A surface made largely of alanine, leucine and proline offers few charges to pair with, so a binder must rely on nonpolar fit and whatever hydrogen bonds are within reach. That is the problem at this mostly helical site on a peroxiredoxin from Thermoproteaceae.

Target sequence: MGERVGIVLASDDPERLYVAATYVATELAMGKEVVIFAAGRSVLALAGRGGAGGPYYEKMRELKVDWHSLLKASKPLGLKIVACETALRIYEVSPDELDKELVDAVSSMYTFLEEVGNGRVVAF

Starting nanobody (VHH): QVQLQESGGGLVQPGGSLRLSCAASGFTFRILAMSWVRQAPGEGREWVSSIIVGERRTYYDDSVKGRFTIARDNVKNTLYLLMDSLKSDDTAVYYCTTLYEDIEIGGIKIVWGQGTQVTVSS

Computed backbone of the complex, before any changes:
Amino acid sequence: MGERVGIVLASDDPERLYVAATYVATELAMGKEVVIFAAGRSVLALAGRGGAGGPYYEKMRELKVDWHSLLKASKPLGLKIVACETALRIYEVSPDELDKELVDAVSSMYTFLEEVGNGRVVAF
Amino acid sequence: QVQLQESGGGLVQPGGSLRLSCAASGFTFRILAMSWVRQAPGEGREWVSSIIVGERRTYYDDSVKGRFTIARDNVKNTLYLLMDSLKSDDTAVYYCTTLYEDIEIGGIKIVWGQGTQVTVSS
Repeated sequence: MGERVGIVLASDDPERLYVAATYVATELAMGKEVVIFAAGRSVLALAGRGGAGGPYYEKMRELKVDWHSLLKASKPLGLKIVACETALRIYEVSPDELDKELVDAVSSMYTFLEEVGNGRVVAF
Repeated sequence: QVQLQESGGGLVQPGGSLRLSCAASGFTFRILAMSWVRQAPGEGREWVSSIIVGERRTYYDDSVKGRFTIARDNVKNTLYLLMDSLKSDDTAVYYCTTLYEDIEIGGIKIVWGQGTQVTVSS
């Protein structure tokens, strides 16, 4: 039973997703329990319809920085990922499109904050 | 850049034991977590076990819990997988993978080894 950290994702920008994934991996390595609440455009990335592209994406690939691989490697270390139901409706993403290796459940901000309790919450 | 070299695989009878090793080498990195992943012929990769740096938290897939033990030697930067009570279903190529921070240029990265074959033959 470790301290809990909540992470809110709101973007499908691969640079922001990578920074978030780095923070998540580091907190897990420090013994924290981490829950991600994927809101906004981040649900597109978790559905394979975003999270790539932009002006520096090719450089990120050259340097082998990759948010998707980091999150997958983090799952067995105790990472939980919850997708925002409202975001799925806004961006017309079916729950069946979500990466089943990454996403554990569909839920709400209220339930996410209850799960984190007094833990630290960081948004990216 | 980090390089991983696995060793210790081989042919063993059911009920036997093996110890796999994974040596990490390179400069200017900080290891966050290390894992064993296996792949049987014609199948996808299956996660086996992970250890978080500091050896305070270890994780095992249910199929190996109680039979396999993951351990790390911090001085040698070497990861071990102690496999006891081996079964034919454990036959696979075992890969070591490391989640690490590249201190020199920054960034968290993943690297995979080349794999070592474990064969459990009745």

Every structure and binding outcome here is computed, and none is measured. Numbering runs sequentially along each chain, not by an antibody scheme. Each candidate is compared with the working design, the best variant so far, and all edits are in the binder.

## Candidate 1

What follows from Ile52 to Tyr in CDR2 and Ile110 to Trp in CDR3?

Prediction: The pair is predicted to be damaging. Ile52 originally rests against target Ala29 and Leu77, and Ile110 against target Ser69, Leu70 and Ala73. Aromatic rings may be too bulky here, but the variant cannot be placed reliably, so its contacts are unknown.

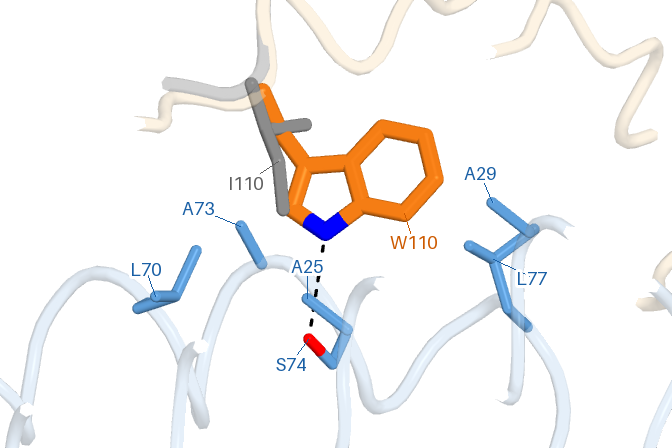
Ile110 to Trp near target Leu70 and Ala73, with the old binder overlaid on the new pose (old side chain gray, new orange, target blue). Dashes in these pictures mark polar contacts in a single prediction; the text follows the consensus of the predictions, so the two can differ.

## Candidate 2

How does CDR3 respond to Ile108 to Pro and Lys109 to Arg?

Prediction: Predicted binding is weaker. Ile108 lies against target Thr22, Ala25 and Leu70, and its backbone hydrogen-bonds to target Tyr18, while Lys109 only grazes the surface. Proline may disturb this loop, though no trustworthy pose emerges to show it.

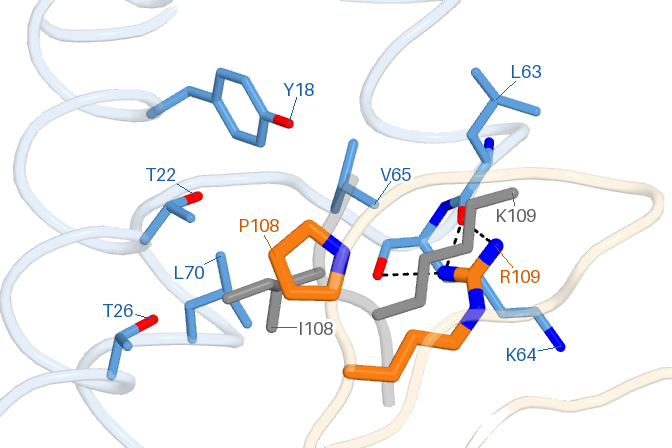
Ile108 to Pro and Lys109 to Arg beside target Tyr18, Thr22 and Leu63.

## Candidate 3

What comes of Arg56 to Gly in CDR2 and Gly107 to Ala in CDR3?

Prediction: These edits are predicted to boost binding greatly, and both enter the working design. Position 56 has no lasting target contact in either form. Ala107 keeps a faint contact with target Tyr18 and adds another with Val65. Alanine may stiffen the loop, but the contacts do not explain so large a gain.

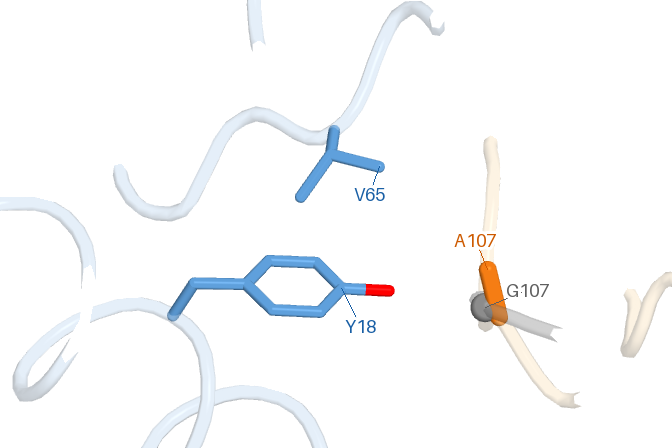
Gly107 to Ala beside target Tyr18 and Val65.

## Candidate 4

How do Thr28 to Gly in CDR1 and Glu55 to His in CDR2 fare?

Prediction: They are predicted to be advantageous and are carried forward. Binder position 28 stays out of steady contact. Glu55 brushes target Met30 and Gly31, and His55 also reaches Ala29. Removing a negative charge beside this uncharged patch may help, though either edit could be responsible.

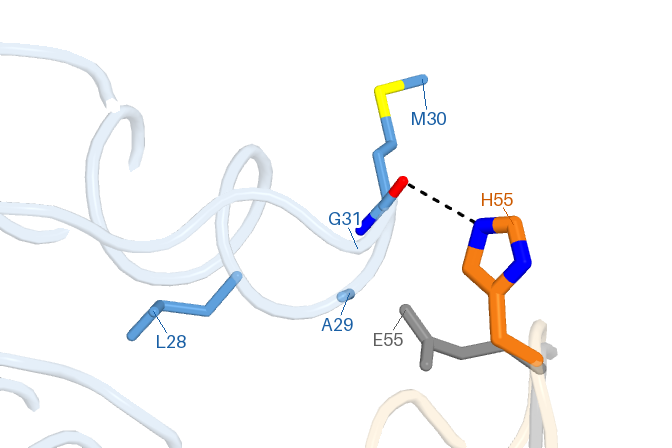
Glu55 to His near target Ala29, Met30 and Gly31.

## Candidate 5

What happens with Ile52 to Asn in CDR2 and Ile105 to Lys in CDR3?

Prediction: Predicted binding is much weaker. Asn52 trades packing against target Ala29 and Leu77 for a hydrogen bond to the target's Leu28 backbone, and binder Tyr59 loses its bond to the Leu77 backbone. Position 105 skims target Leu63 either way. The new polar contact seems a poor substitute for nonpolar packing.

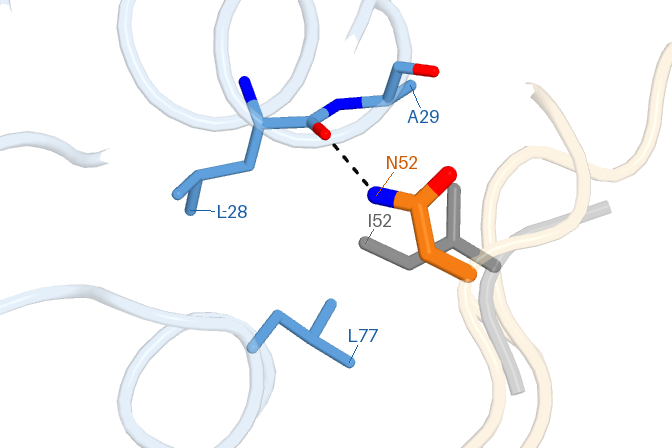
Ile52 to Asn among target Leu28, Ala29 and Leu77.

## Candidate 6

What is the effect of His55 to Phe in CDR2 and Lys109 to Tyr in CDR3?

Prediction: The pair is predicted to diminish binding. Phe55 settles against target Gly31, and Tyr109 against target Lys64. In the working design, however, Lys109 hydrogen-bonds to the backbone of target Leu63, and the added packing may not repay the loss of that bond.

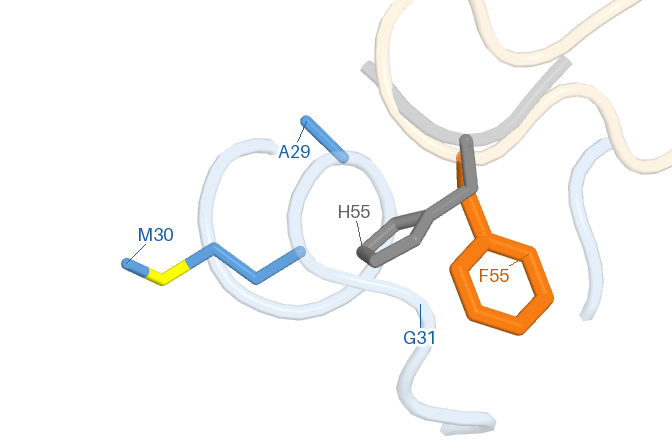
His55 to Phe beside target Ala29, Met30 and Gly31.

## Candidate 7

Where do Ile105 to Val and Lys109 to Asn, both in CDR3, lead?

Prediction: They are predicted to be damaging. Val105 loses touch with target Leu63, Asn109 makes only glancing contacts without the hydrogen bond, and binder Ile108 stops packing against target Leu70. The shorter side chains may lack the necessary reach.

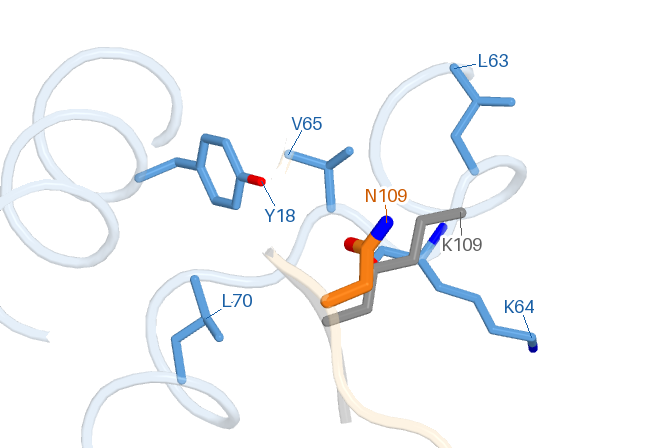
Lys109 to Asn near target Leu63, Lys64 and Leu70.

## Candidate 8

How does CDR2 take Ser50 to Ile and Arg57 to His?

Prediction: Predicted binding falls sharply. Ile50 presses against target Pro76 and Leu77, which serine only grazes, and His57 loses arginine's light contacts. Binder Ala33 and Tyr59 both lose their hold on Leu77, suggesting that the larger residue at 50 crowds out its neighbors.

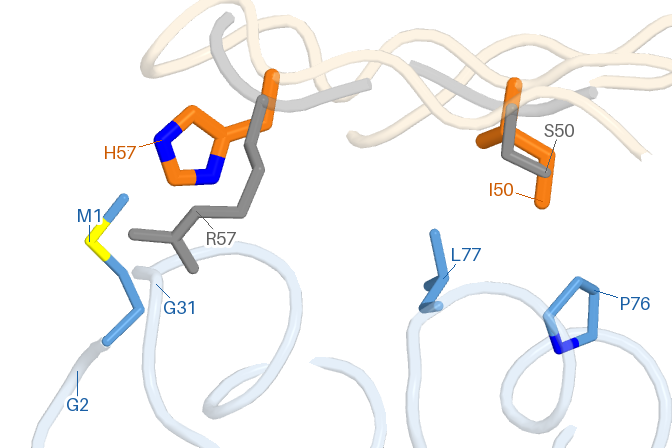
Ser50 to Ile and Arg57 to His with target Gly31, Pro76 and Leu77.

## Candidate 9

What results from Tyr59 to Trp in CDR2 and Lys109 to Ala in CDR3?

Prediction: The combination is predicted to be severely damaging. Trp59 still lies against target Leu77, but the hydrogen bonds from Tyr59 to the Leu77 backbone and from Lys109 to the target's Leu63 backbone disappear. These losses probably outweigh new packing between binder His55 and target Gly31.

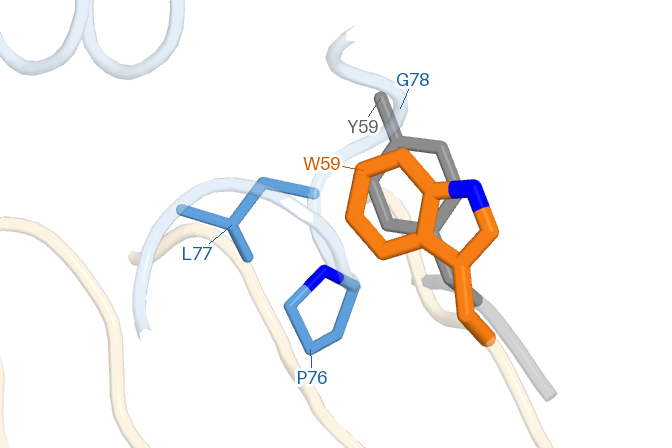
Tyr59 to Trp beside target Pro76, Leu77 and Gly78.

## Candidate 10

What if Tyr59 to Trp comes with Gly54 to Phe, also in CDR2?

Prediction: Predicted binding is weaker. Phe54 gains packing against target Met30, as does binder Leu99 against target Ala25, yet Trp59 again lacks the bond to target Leu77. Extra nonpolar contact does not guarantee a gain.

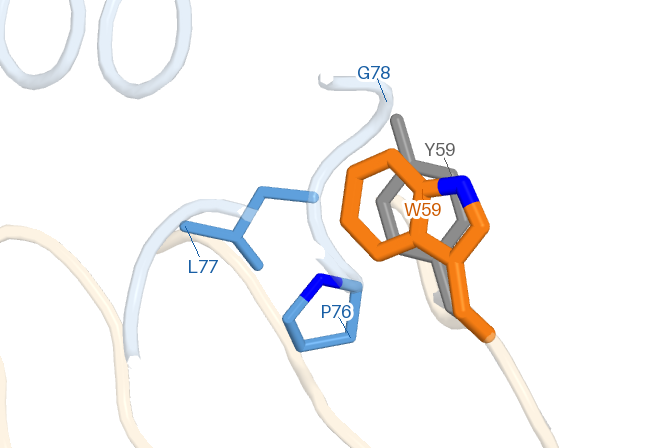
Tyr59 to Trp near target Pro76 and Leu77.

## Candidate 11

What do the CDR3 isomer swaps Leu99 to Ile and Ile110 to Leu do?

Prediction: They are predicted to boost binding, and both join the working design. Leu99 only skims the target, whereas Ile99 sits against its Leu70 and Ala73. Leu110 keeps target Ser69 and Ala73 but gives up Leu70, and binder Ala33 loses its packing against target Leu77. The altered branching may fit this helix better.

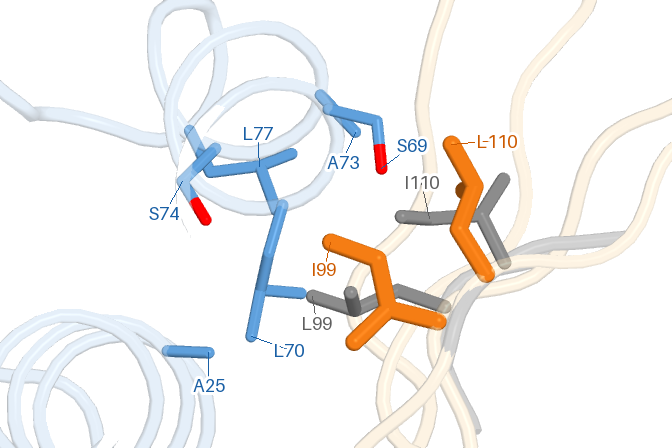
Leu99 to Ile and Ile110 to Leu along target Ser69, Leu70 and Ala73.

## Candidate 12

How does CDR3 fare with Ile99 to Leu and Ile108 to Pro?

Prediction: Binding is predicted to be far weaker. Both isoleucines rest against target Leu70 in the working design, so replacing them may undermine that patch. The variant's placement is too uncertain to reveal new contacts.

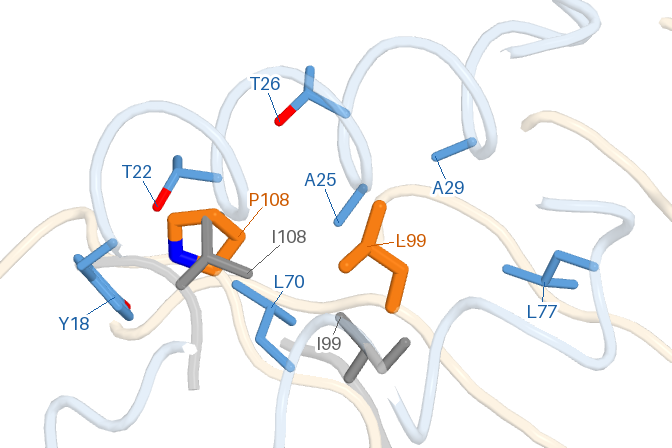
Ile108 to Pro and Ile99 to Leu near target Tyr18, Thr22 and Leu70.

## Candidate 13

What if Ile99 to Leu is paired with Arg57 to Lys in CDR2?

Prediction: This is predicted to diminish binding. Leu99 falls back to faint contacts in place of packing against target Leu70 and Ala73, and Lys57 loses a light touch on target Gly31. The lost packing seems the likelier cause.

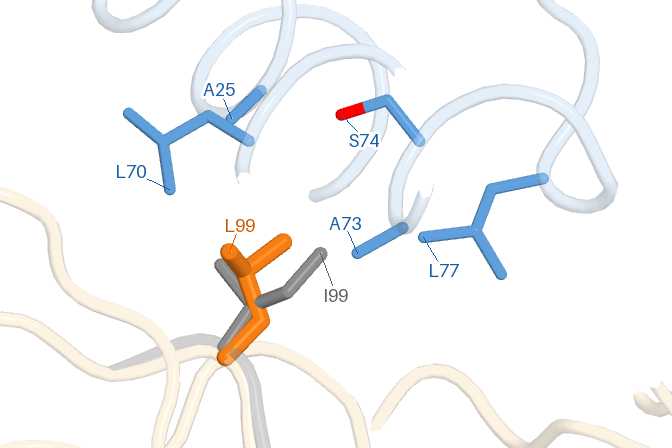
Ile99 to Leu beside target Ala25, Leu70 and Ala73.

## Candidate 14

What follows from Ser50 to Gly in CDR2 and Ile105 to Tyr in CDR3?

Prediction: The edits are predicted to be tolerated, with little change, and are not kept. Gly50 still grazes target Leu77. Tyr105 loses the packing that Ile105 now has against target Leu63, and binder Ile99 eases off target Leu70. New contact between binder Ile52 and target Leu28 may compensate.

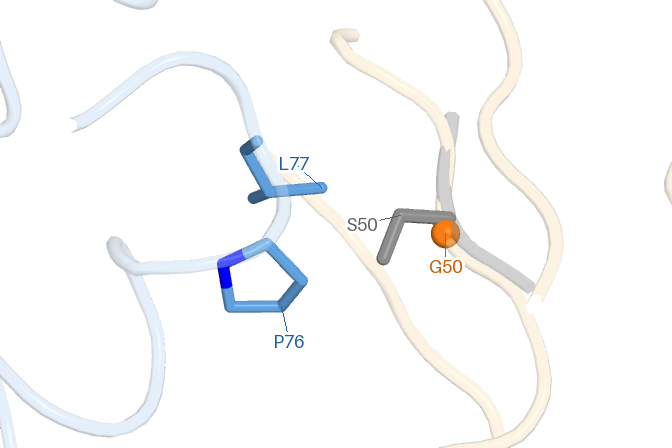
Ser50 to Gly beside target Pro76 and Leu77.

## Candidate 15

How do Ile52 to Thr in CDR2 and Ile108 to Pro in CDR3 perform?

Prediction: They are predicted to be highly damaging. Thr52 keeps target Ala29 but loses Leu77. Pro108 retains the backbone bond to target Tyr18 but loses Leu70, and binder Ile105 slips from target Leu63. New contacts from binder Ala33 and His55 apparently cannot replace the packing against these leucines.

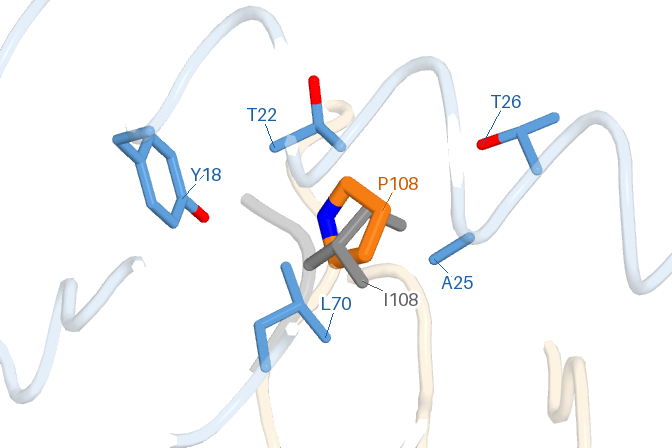
Ile108 to Pro among target Tyr18, Thr22 and Leu70.

## Candidate 16

What comes of His55 to Asn and Arg57 to Lys in CDR2?

Prediction: Predicted binding is about the same, and the working design stands. Asn55 meets target Gly31 more loosely than histidine does, and Lys57 makes no lasting contact, suggesting that this edge contributes little.

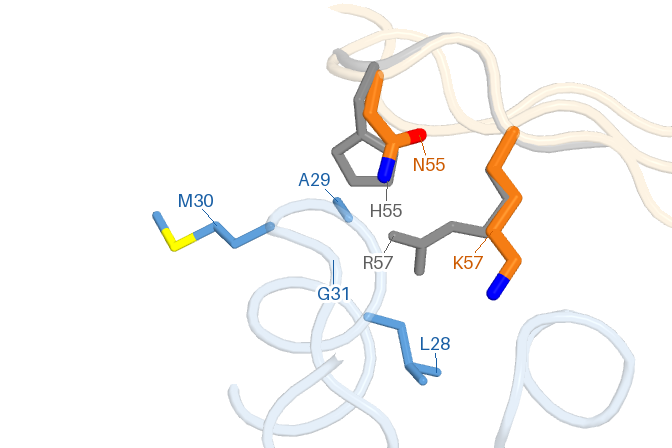
His55 to Asn and Arg57 to Lys near target Met30 and Gly31.

## The design and its lessons

The best design overall is candidate 11, with a confidently modelled interface and far stronger predicted binding than the start. It carries Thr28 to Gly, Glu55 to His, Arg56 to Gly, Leu99 to Ile, Gly107 to Ala and Ile110 to Leu.

Final sequence: QVQLQESGGGLVQPGGSLRLSCAASGFGFRILAMSWVRQAPGEGREWVSSIIVGHGRTYYDDSVKGRFTIARDNVKNTLYLLMDSLKSDDTAVYYCTTIYEDIEIGAIKLVWGQGTQVTVSS

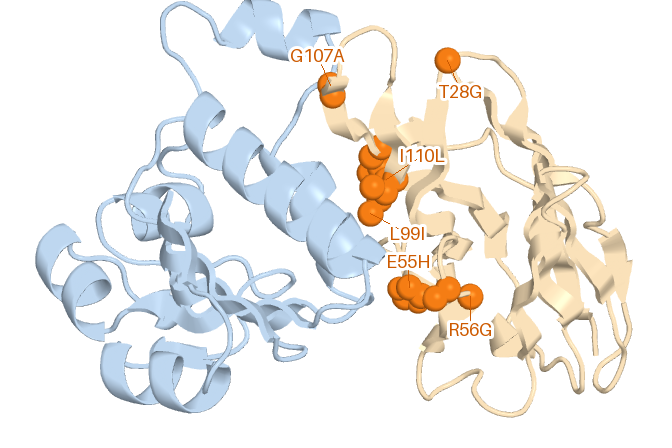
The final complex, with the target pale blue, the binder pale orange and side chains that differ from the start as orange spheres.

The predictions favor aliphatic side chains against the target's helices: Ile52 on target Ala29 and Leu77, and Ile99, Ile108 and Leu110 around target Leu70 and Ala73. Binder Leu32, Trp47 and Ile105 add packing against target Ala29, Pro76 and Leu63, respectively. Also favored are Lys109, which bonds to the target backbone, and Tyr59, although only its packing against Leu77 persists in the final model. Gly56 and Ala107 are favored as a pair, for unclear reasons.

Because the edits come in pairs, blame for any one is an inference. Still, the predictions argue against proline at binder position 108, polar or aromatic replacements at 52, added bulk at 50, tryptophan at 59 and giving up lysine at 109.